A binder for this site on a DUF4440 domain-containing protein from Pseudomonadota has to cover a surface of mixed chemistry. The site is built mostly from β-strands, with aromatic and aliphatic side chains lying among small polar and charged ones. Covering nonpolar atoms is generally favorable, but every polar group taken out of water needs a new partner to offset the cost.

The target sequence is: MTDFSAFVAPPPSDAPHAAVVAAASACLDRFTAAFNASDTRGMDAELHFPHTMLSGAQRLDWPAPGQHPADFFDTLKAGGWARTQYEQKEPVLVSHDKVHFFVHYTRRDAAGAVLSTHANLWIVVQAEGRWGIALRSY

The starting binder is a 118-residue nanobody: EVQLVESGGGLVQAGGSLRLSCAASGFTVSDNYMGWYRQAPGKQRVVVASIFIGDRKWYPDSVKGRFTISRDNAKNTVYLQMNSLKPEDTAVYYCAKSGDTYIPKNHWGQGTQVTVSS

Computed backbone of the complex, before any changes:
């Protein structure tokens, strides 16, 4: 039985901010390293499931690992993509087990030229003994 | 219908300046991620400036310090101020409204030619 008042209550204010942010940031780094290796299993290892994504008002949920479209990286590479790079990972709301990041990243070709820029909100949560990305809002 | 109309391109000598304008209709520029891209002959289209919701801006190193993106919300217009222009800046410049990351495409204008002579 979930108490709605407890569900919406603010988290305790005494969380060790720097350590929490560092752990959550490391999760983002591992995710993008896997992305850059075209390693969808490595990417899934950095997610929580069910995994929620928003694109504008549209919602997509992945109930379990293995939901990446099979041709996703082939499509990116056909457009010239070679690497994705964070330009900023700003913690905008921090609790002991959840960090909301403003993330700014670029997709680049092999020469380092910027093909696109992306600014999103990603929510990293410590649950089930690890930090993982629970929600990506695009 | 989303429309983007670029203007302000032209021929300029190296070291010169140009200001590009992107008049937008069908959406509000301040509610969207906007960007300037360029495409030189035989090359792919690349980003030269981005402006995000909340007025955060980003530039690749090749133009940082020389190019400035801005917007005028009353005119629903985005600008690119280009200073210290070099021959390698010669390209067609495009204004873009970013699409969502569920792939399809940015909305593009028709482009404006910038030619920098030595």
């Amino acid at each position: 039985m979930t108490d709605f008042s407890a569900f919406v209550a603010p988290p305790p204010s005494d969380a060790p901010h720097a350590a929490v942010v560092a752990a959550a940031s490391a999760c983002l780094d591992r995710f993008t390293a896997a992305f850059n290796a075209s390693d969808t299993r490595g990417m899934d290892a950095e997610l929580h499931f069910p995994h929620t994504m928003l694109s504008g008002a549209q919602r997509l949920d992945w109930p379990a690992p293995g939901q990446h479209p099979a041709d996703f990286f082939d499509t990116l590479k056909a457009g010239g993509w070679a690497r994705t790079q964070y330009e900023q990972k700003e913690p905008v709301l921090v609790s002991h087990d959840k960090v909301h990041f403003f993330v700014h990243y670029t997709r680049r070709d092999a020469a380092g030229a910027v093909l696109s820029t992306h600014a999103n909100l990603w929510i990293v949560v410590q649950a089930e003994g690890r930090w993982g990305i629970a929600l990506r809002s695009y | 219908e989303v429309q983007l109309v670029e203007s302000g391109g032209g021929l300029v000598q190296a070291g010169g300046s140009l200001r590009l304008s992107c008049a937008a209709s069908g959406f509000t520029v301040s509610d969207n991620y906007m960007g300037w891209y360029r495409q030189a002959p035989g090359k792919q289209r690349v980003v030269v400036a981005s402006i995000f919701i909340g007025d955060r801006k980003w530039y690749p190193d090749s133009v940082k310090g020389r190019f400035t993106i801005s917007r005028d919300n009353a005119k629903n217009t985005v600008y690119l101020q280009m200073n210290s222009l070099k021959p390698e800046d010669t390209a067609v410049y495009y204004c873009a409204k970013s699409g969502d990351t569920y792939i399809p495409k940015n909305h593009w204008g028709q482009g404006t030619q910038v030619t920098v002579s030595s």

Nothing here comes from experiment; all structures and effects on binding are computational predictions. Residues are numbered sequentially along each chain, without an antibody numbering scheme.

In the starting model, CDR2 supplies much of the contact. Binder W58 lies against target E87, H104, T106, V114 and T117, and binder F52 against H104, T117 and A119. Binder R56 forms a salt bridge with target E90, and binder S50 a hydrogen bond with target T117. From CDR1, Y33 hydrogen-bonds to the backbone of target A119, and from CDR3, T101 rests on target Y138. The framework also takes part: Q44 hydrogen-bonds to target D109, and V47 pairs backbone to backbone with target V114. This design is the initial running best, and each mutant is made from the running best and compared with it.

The Y33E+W58F mutant is predicted to lose affinity for the target. Glutamate replaces the phenol that bonds to target A119, while phenylalanine shrinks a broadly engaged ring system. The model cannot place this binder reliably, so its new contacts are unknown, and the effects of the two substitutions cannot be separated.

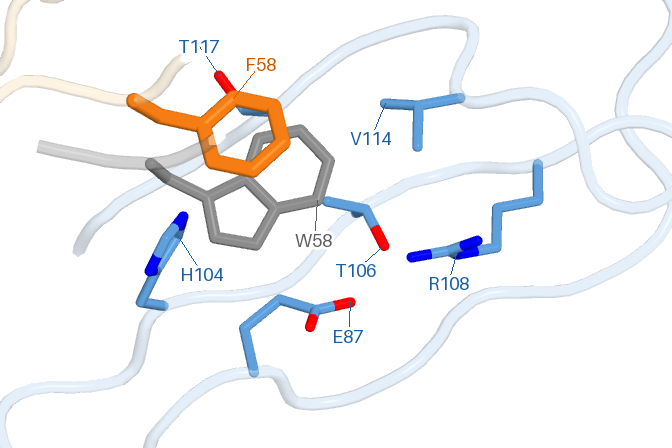
W58F among target E87, H104, T106, V114 and T117, with the old side chain gray, the new one orange and target residues blue. Dashes in these pictures mark polar contacts in a single prediction; the text counts only contacts that most of the models share.

Carrying F52Y+W58R, the binder is expected to be impaired in binding relative to the running best. A hydroxyl is added to the ring beside target H104, T117 and A119, and a flexible cation replaces the neighboring indole. Either might be costly to bury, but there is no dependable docked structure to show which.

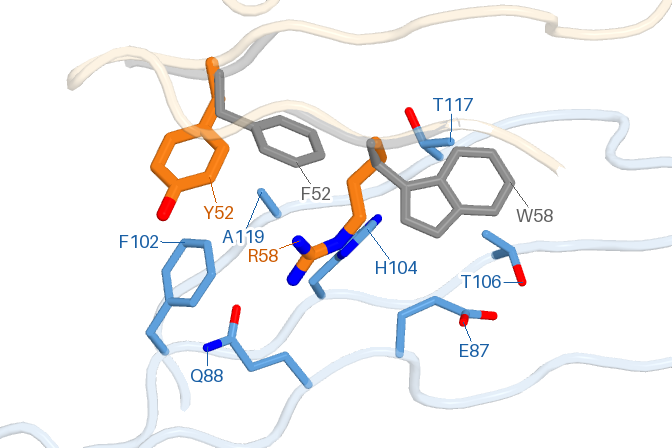
F52Y+W58R laid onto the earlier pose, near target E87, H104, T117 and A119.

It would seem that W58N leaves predicted affinity lower. Its binding geometry is uncertain, but a short, polar amide is unlikely to cover the stretch from target E87 to T117 that tryptophan spans.

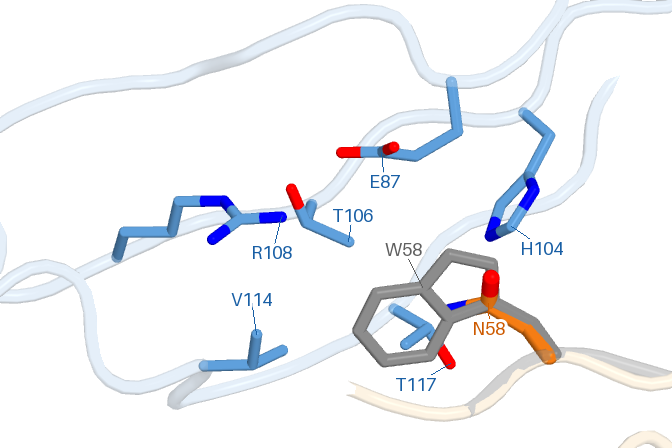
W58N laid onto the earlier pose, with target E87, H104, T106 and T117.

The F52S mutant is computed to lose affinity. No trustworthy placement emerges. Serine removes the phenyl ring, which presumably leaves target H104, T117 and A119 less well covered.

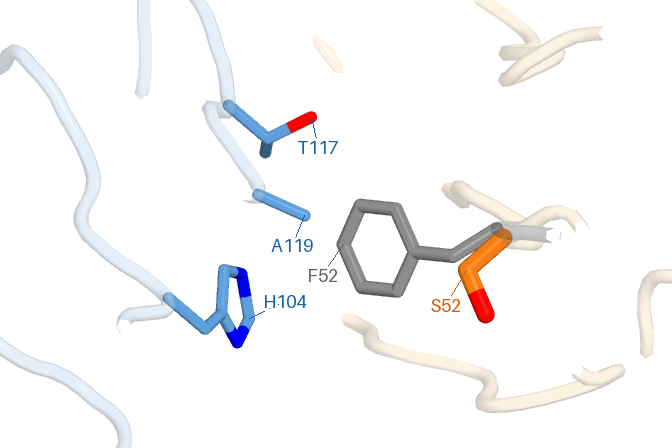
F52S superimposed on the earlier pose, beside target H104, T117 and A119.

With F52L, the binder is impaired in modelled binding, and its position on the target is again unsettled. Leucine preserves the nonpolar character of phenylalanine, so the result suggests that this patch also rewards the size or flatness of a ring.

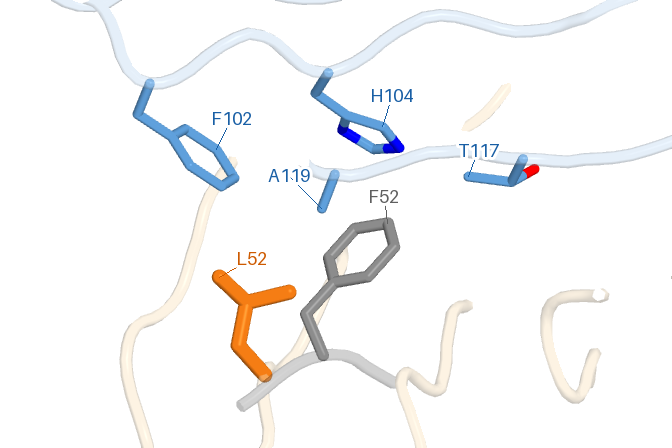
F52L beside target F102, H104, T117 and A119.

W58Y appears to leave predicted affinity lower. Tyrosine is often a conservative replacement for tryptophan, yet the complex can no longer be modelled with confidence. Aromaticity alone seems insufficient here, perhaps because a single ring cannot reach across the target's strands as the fused indole does.

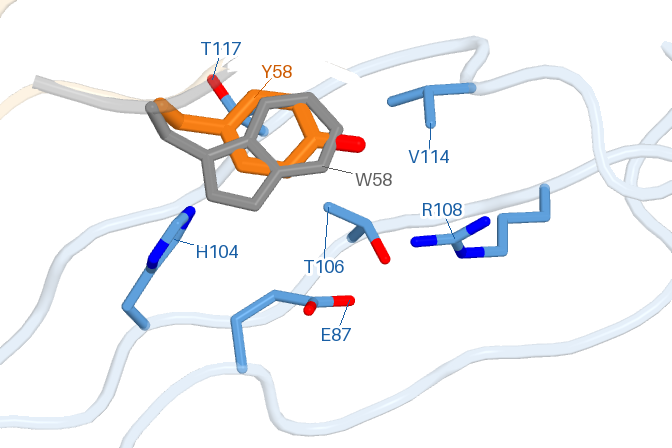
W58Y laid onto the earlier pose, among target E87, H104, T106 and V114.

The W58L+T101W mutant is expected to lose affinity. It removes an indole from CDR2 and adds one in CDR3, where threonine meets target Y138. Without a reliable structure, there is no telling whether the new tryptophan does harm or merely fails to compensate.

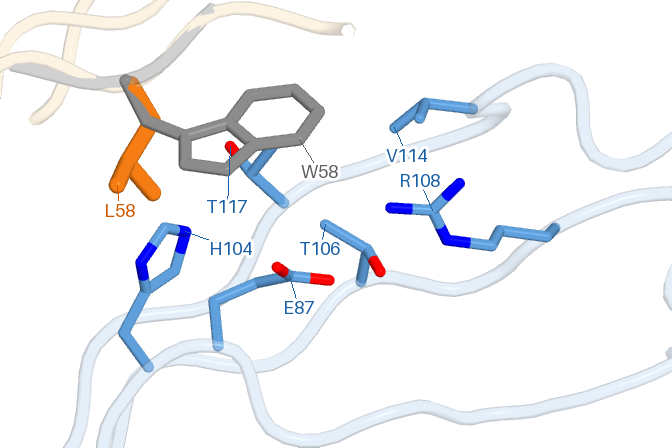
W58L from the double mutant, laid onto the earlier pose near target H104, T106 and V114.

Carrying W58R alone, the binder is predicted to bind less well than the running best, so this substitution needs no help from F52Y to do harm. Arginine could in principle pair with target E87, but target R108 is also close, and no credible binding mode supports such a salt bridge.

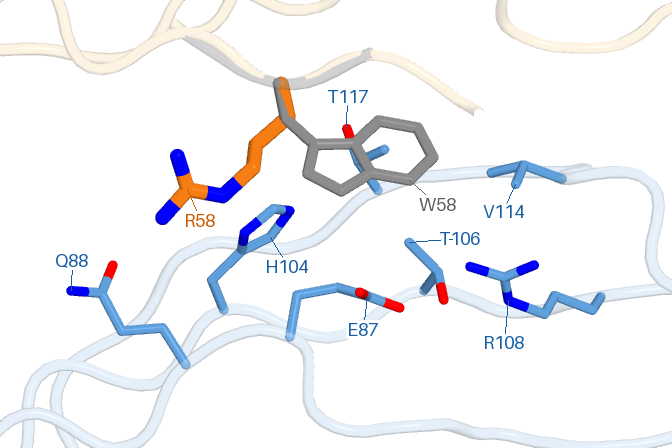
W58R superimposed on the earlier pose, with target E87, H104, T106 and R108.

It would seem that W58M lowers computed affinity. Methionine is nonpolar and adaptable, but it lacks the rigid, flat face that tryptophan offers around target H104 and T106. That explanation is an inference, since the mutant's own contacts are unresolved.

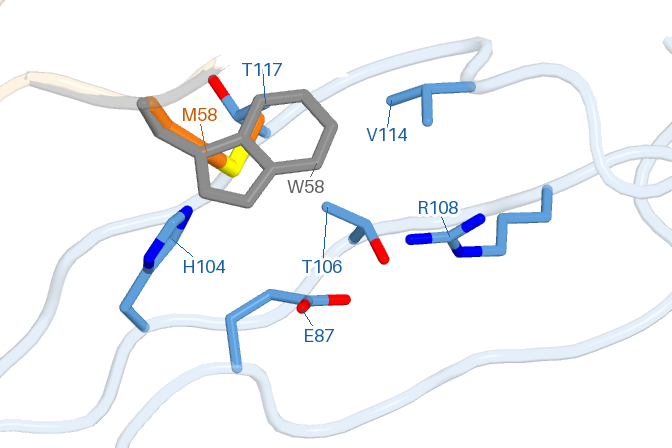
W58M laid onto the earlier pose, near target H104, T106, V114 and T117.

The W58L single mutant is predicted to lose affinity, and it too has no well-defined placement. Leucine probably covers too little of the surface that tryptophan occupies, which could be enough to account for the loss with W58L+T101W. The starting design remains the running best.

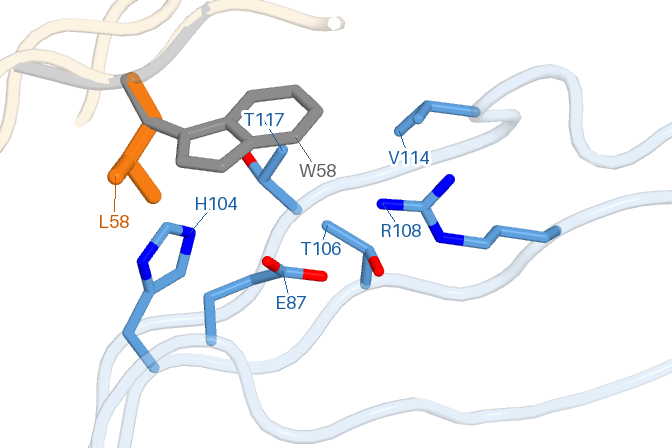
W58L on its own, laid onto the earlier pose with target E87, H104, T106 and V114.

Carrying R56W, the binder is improved in predicted binding. Arginine at this CDR2 position forms the salt bridge with target E90, hydrogen-bonds to Q88 and leans on F102. Tryptophan gives up the salt bridge, keeps a hydrogen bond to Q88, and lies against Q88, F102 and H104. A salt bridge near solvent often yields little net energy, because both charges are already well hydrated, so broader contact with two target rings plausibly outweighs it. Elsewhere, binder Y33 moves its hydrogen bond from target A119 to T117 and gains contact with T117 and H118, while binder S50 and F52 lose their packing against T117. R56W is carried forward.

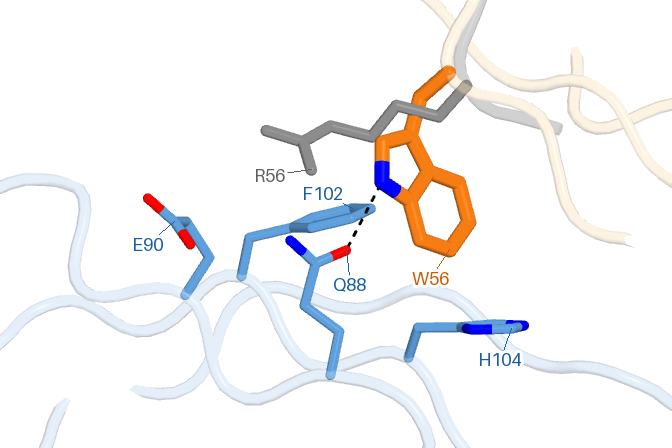
R56W with target Q88, E90, F102 and H104.

Y102Q seems to leave predicted affinity lower than that of this new running best. In CDR3, Y102 nestles against target M53, F72 and Y138 and makes a backbone hydrogen bond to S55. Glutamine retains F72 and Y138 but loses M53, and the backbone bond switches to target R107. Binder I103 picks up target T75, and binder Y33 leaves T117 and H118 to bond with A119 again. A patch of methionine and aromatic side chains probably suits a ring better than an amide.

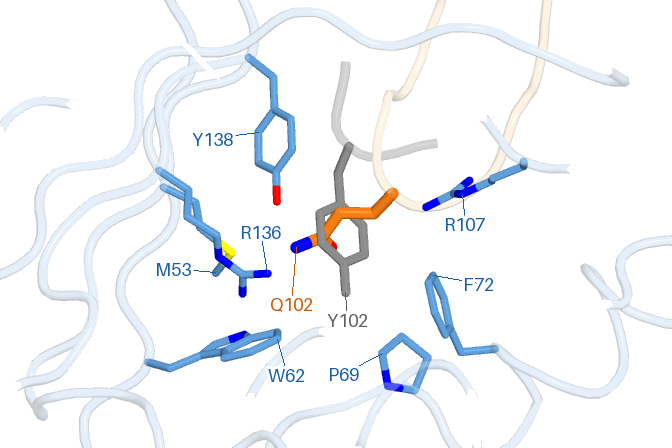
Y102Q among target M53, F72, R107 and Y138.

The W58M mutant, now made alongside W56, is predicted to lose a great deal of affinity, and it cannot be docked with any certainty. Although both binder tryptophans touch target H104, the one at 56 apparently cannot stand in for the one at 58.

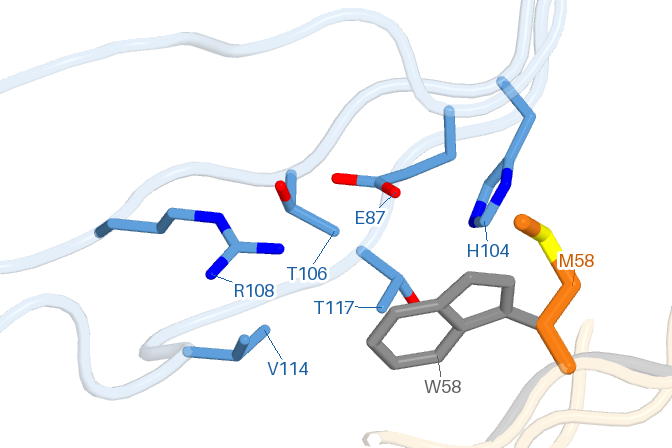
W58M superimposed on the earlier pose, beside target E87, H104, T106 and T117.

With W58I+Y102L, the binder is severely impaired in modelled binding. Branched aliphatic side chains replace aromatic ones at two patches, one around target H104 and the other around M53 and Y138. The resulting complex is too uncertain to read, and neither substitution is tested alone.

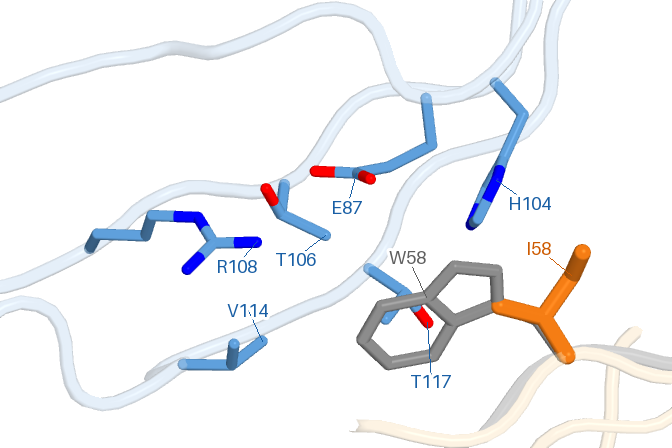
W58I laid onto the earlier pose, with target E87, H104, T106 and V114.

It would seem that S98D+T101G leaves predicted affinity higher. Both positions lie in CDR3. S98 has no consistent target contact, and aspartate only grazes target T117. T101, which in the running best rests against target S55, becomes a glycine that brushes S55, G56 and Y138. Binder Y33 also loses its contacts with target T117 and H118. These contacts do not explain the gain. Glycine may let the loop adopt a more comfortable shape, but neither substitution can be credited separately. Both join R56W in the running best.

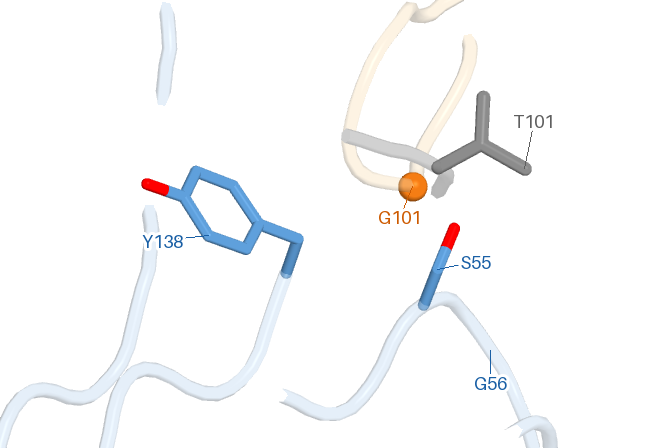
T101G near target S55, G56 and Y138.

On this background, the F52S mutant is expected to lose affinity sharply. F52 now contacts only target A119, and serine makes no lasting contact at all. A short contact list can understate a residue's importance: the ring may also support the binder's nearby tryptophans.

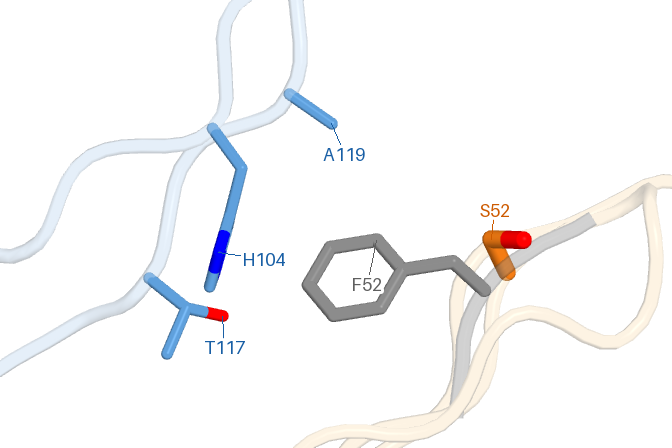
F52S with target H104, T117 and A119.

Carrying Y33D, the binder is improved in computed binding. Tyrosine at this CDR1 position touches target A119, whereas aspartate has no persistent partner on the target. In CDR3, binder Y102 gains contact with target W62, and binder P104 loses contact with target H118. Removing the bulky ring may let the binder settle differently, though the contacts give no clear cause. Y33D is carried forward.

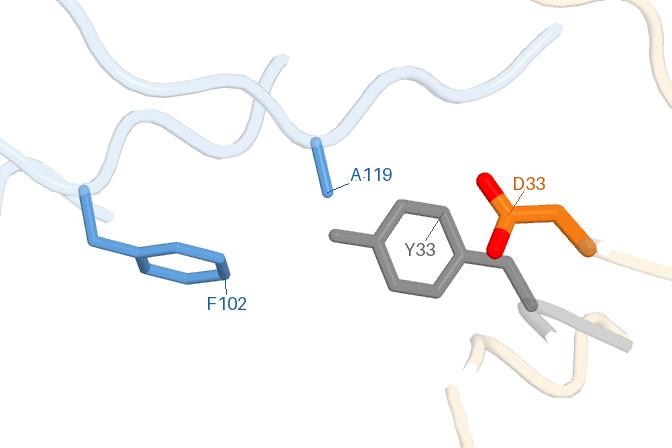
Y33D near target F102 and A119.

G101F appears to leave predicted affinity lower. Where glycine only skims the target, phenylalanine is modelled against target F31, F35, M43, F72, Y105 and W122, with a backbone hydrogen bond to R107. Its neighbor, binder Y102, leaves target Y138 to lie against R136 and hydrogen-bond with it. More contact need not mean a better design. Fitting the ring may strain the loop or draw Y102 from a better position, and glycine is retained.

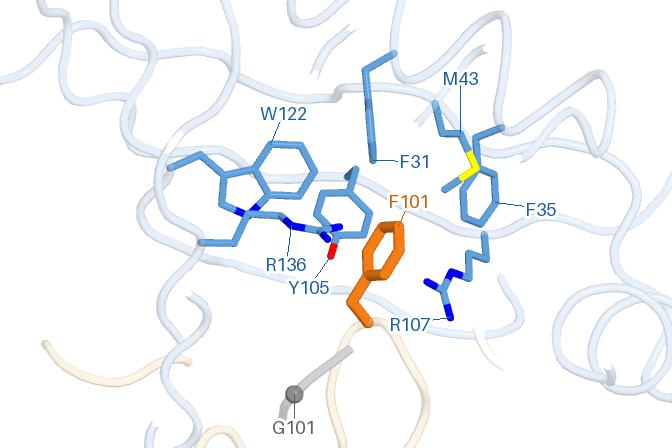
G101F with the old binder laid onto the new pose, among target F31, F35, M43, Y105 and W122.

The best design overall carries Y33D+R56W+S98D+T101G and is predicted to bind far better than the start, with a confidently modelled interface. Its sequence is: EVQLVESGGGLVQAGGSLRLSCAASGFTVSDNDMGWYRQAPGKQRVVVASIFIGDWKWYPDSVKGRFTISRDNAKNTVYLQMNSLKPEDTAVYYCAKDGDGYIPKNHWGQGTQVTVSS

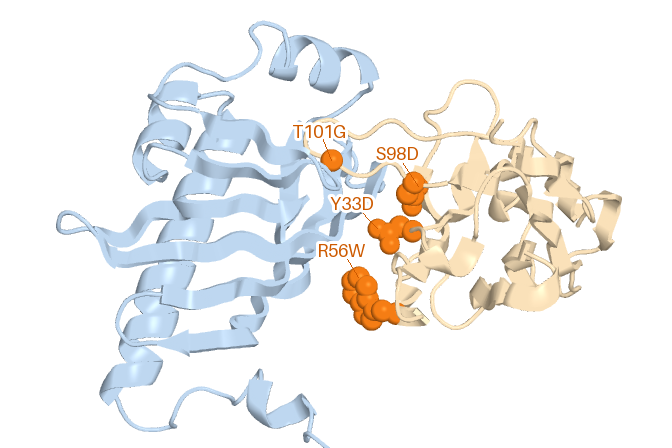
The whole final complex, with the target pale blue, the binder pale orange and the side chains that differ from the start as orange spheres.

For this target, the predictions favor a cluster of aromatic side chains in CDR2. Binder W58 covers target E87, H104, T106 and V114, binder F52 covers T117 and A119, and binder W56 covers F102, H104 and A119. Every replacement tried at 52 or 58 fares worse, even a nonpolar or aromatic one, and at 56 tryptophan is preferred to a salt-bridging arginine.

CDR3 supplies a second patch, where Y102, favored over glutamine, meets target M53, W62, P69 and Y138 and makes a backbone hydrogen bond to S55, while binder I103 meets target F72. In the framework, V46 and V47 sit against target V114, with V47 keeping its backbone pairing, and Q44 touches target L115 and bonds to the backbone of G79. These framework positions and I103 are never varied, so their preferences remain open.

Around these anchors, the predictions favor smaller binder residues that make little direct contact: aspartate at 33, and aspartate at 98 together with glycine at 101. They argue against shrinking the rings at 52, 58 and 102, swapping them for polar or charged side chains, or adding bulk at 101 simply to touch more of the target.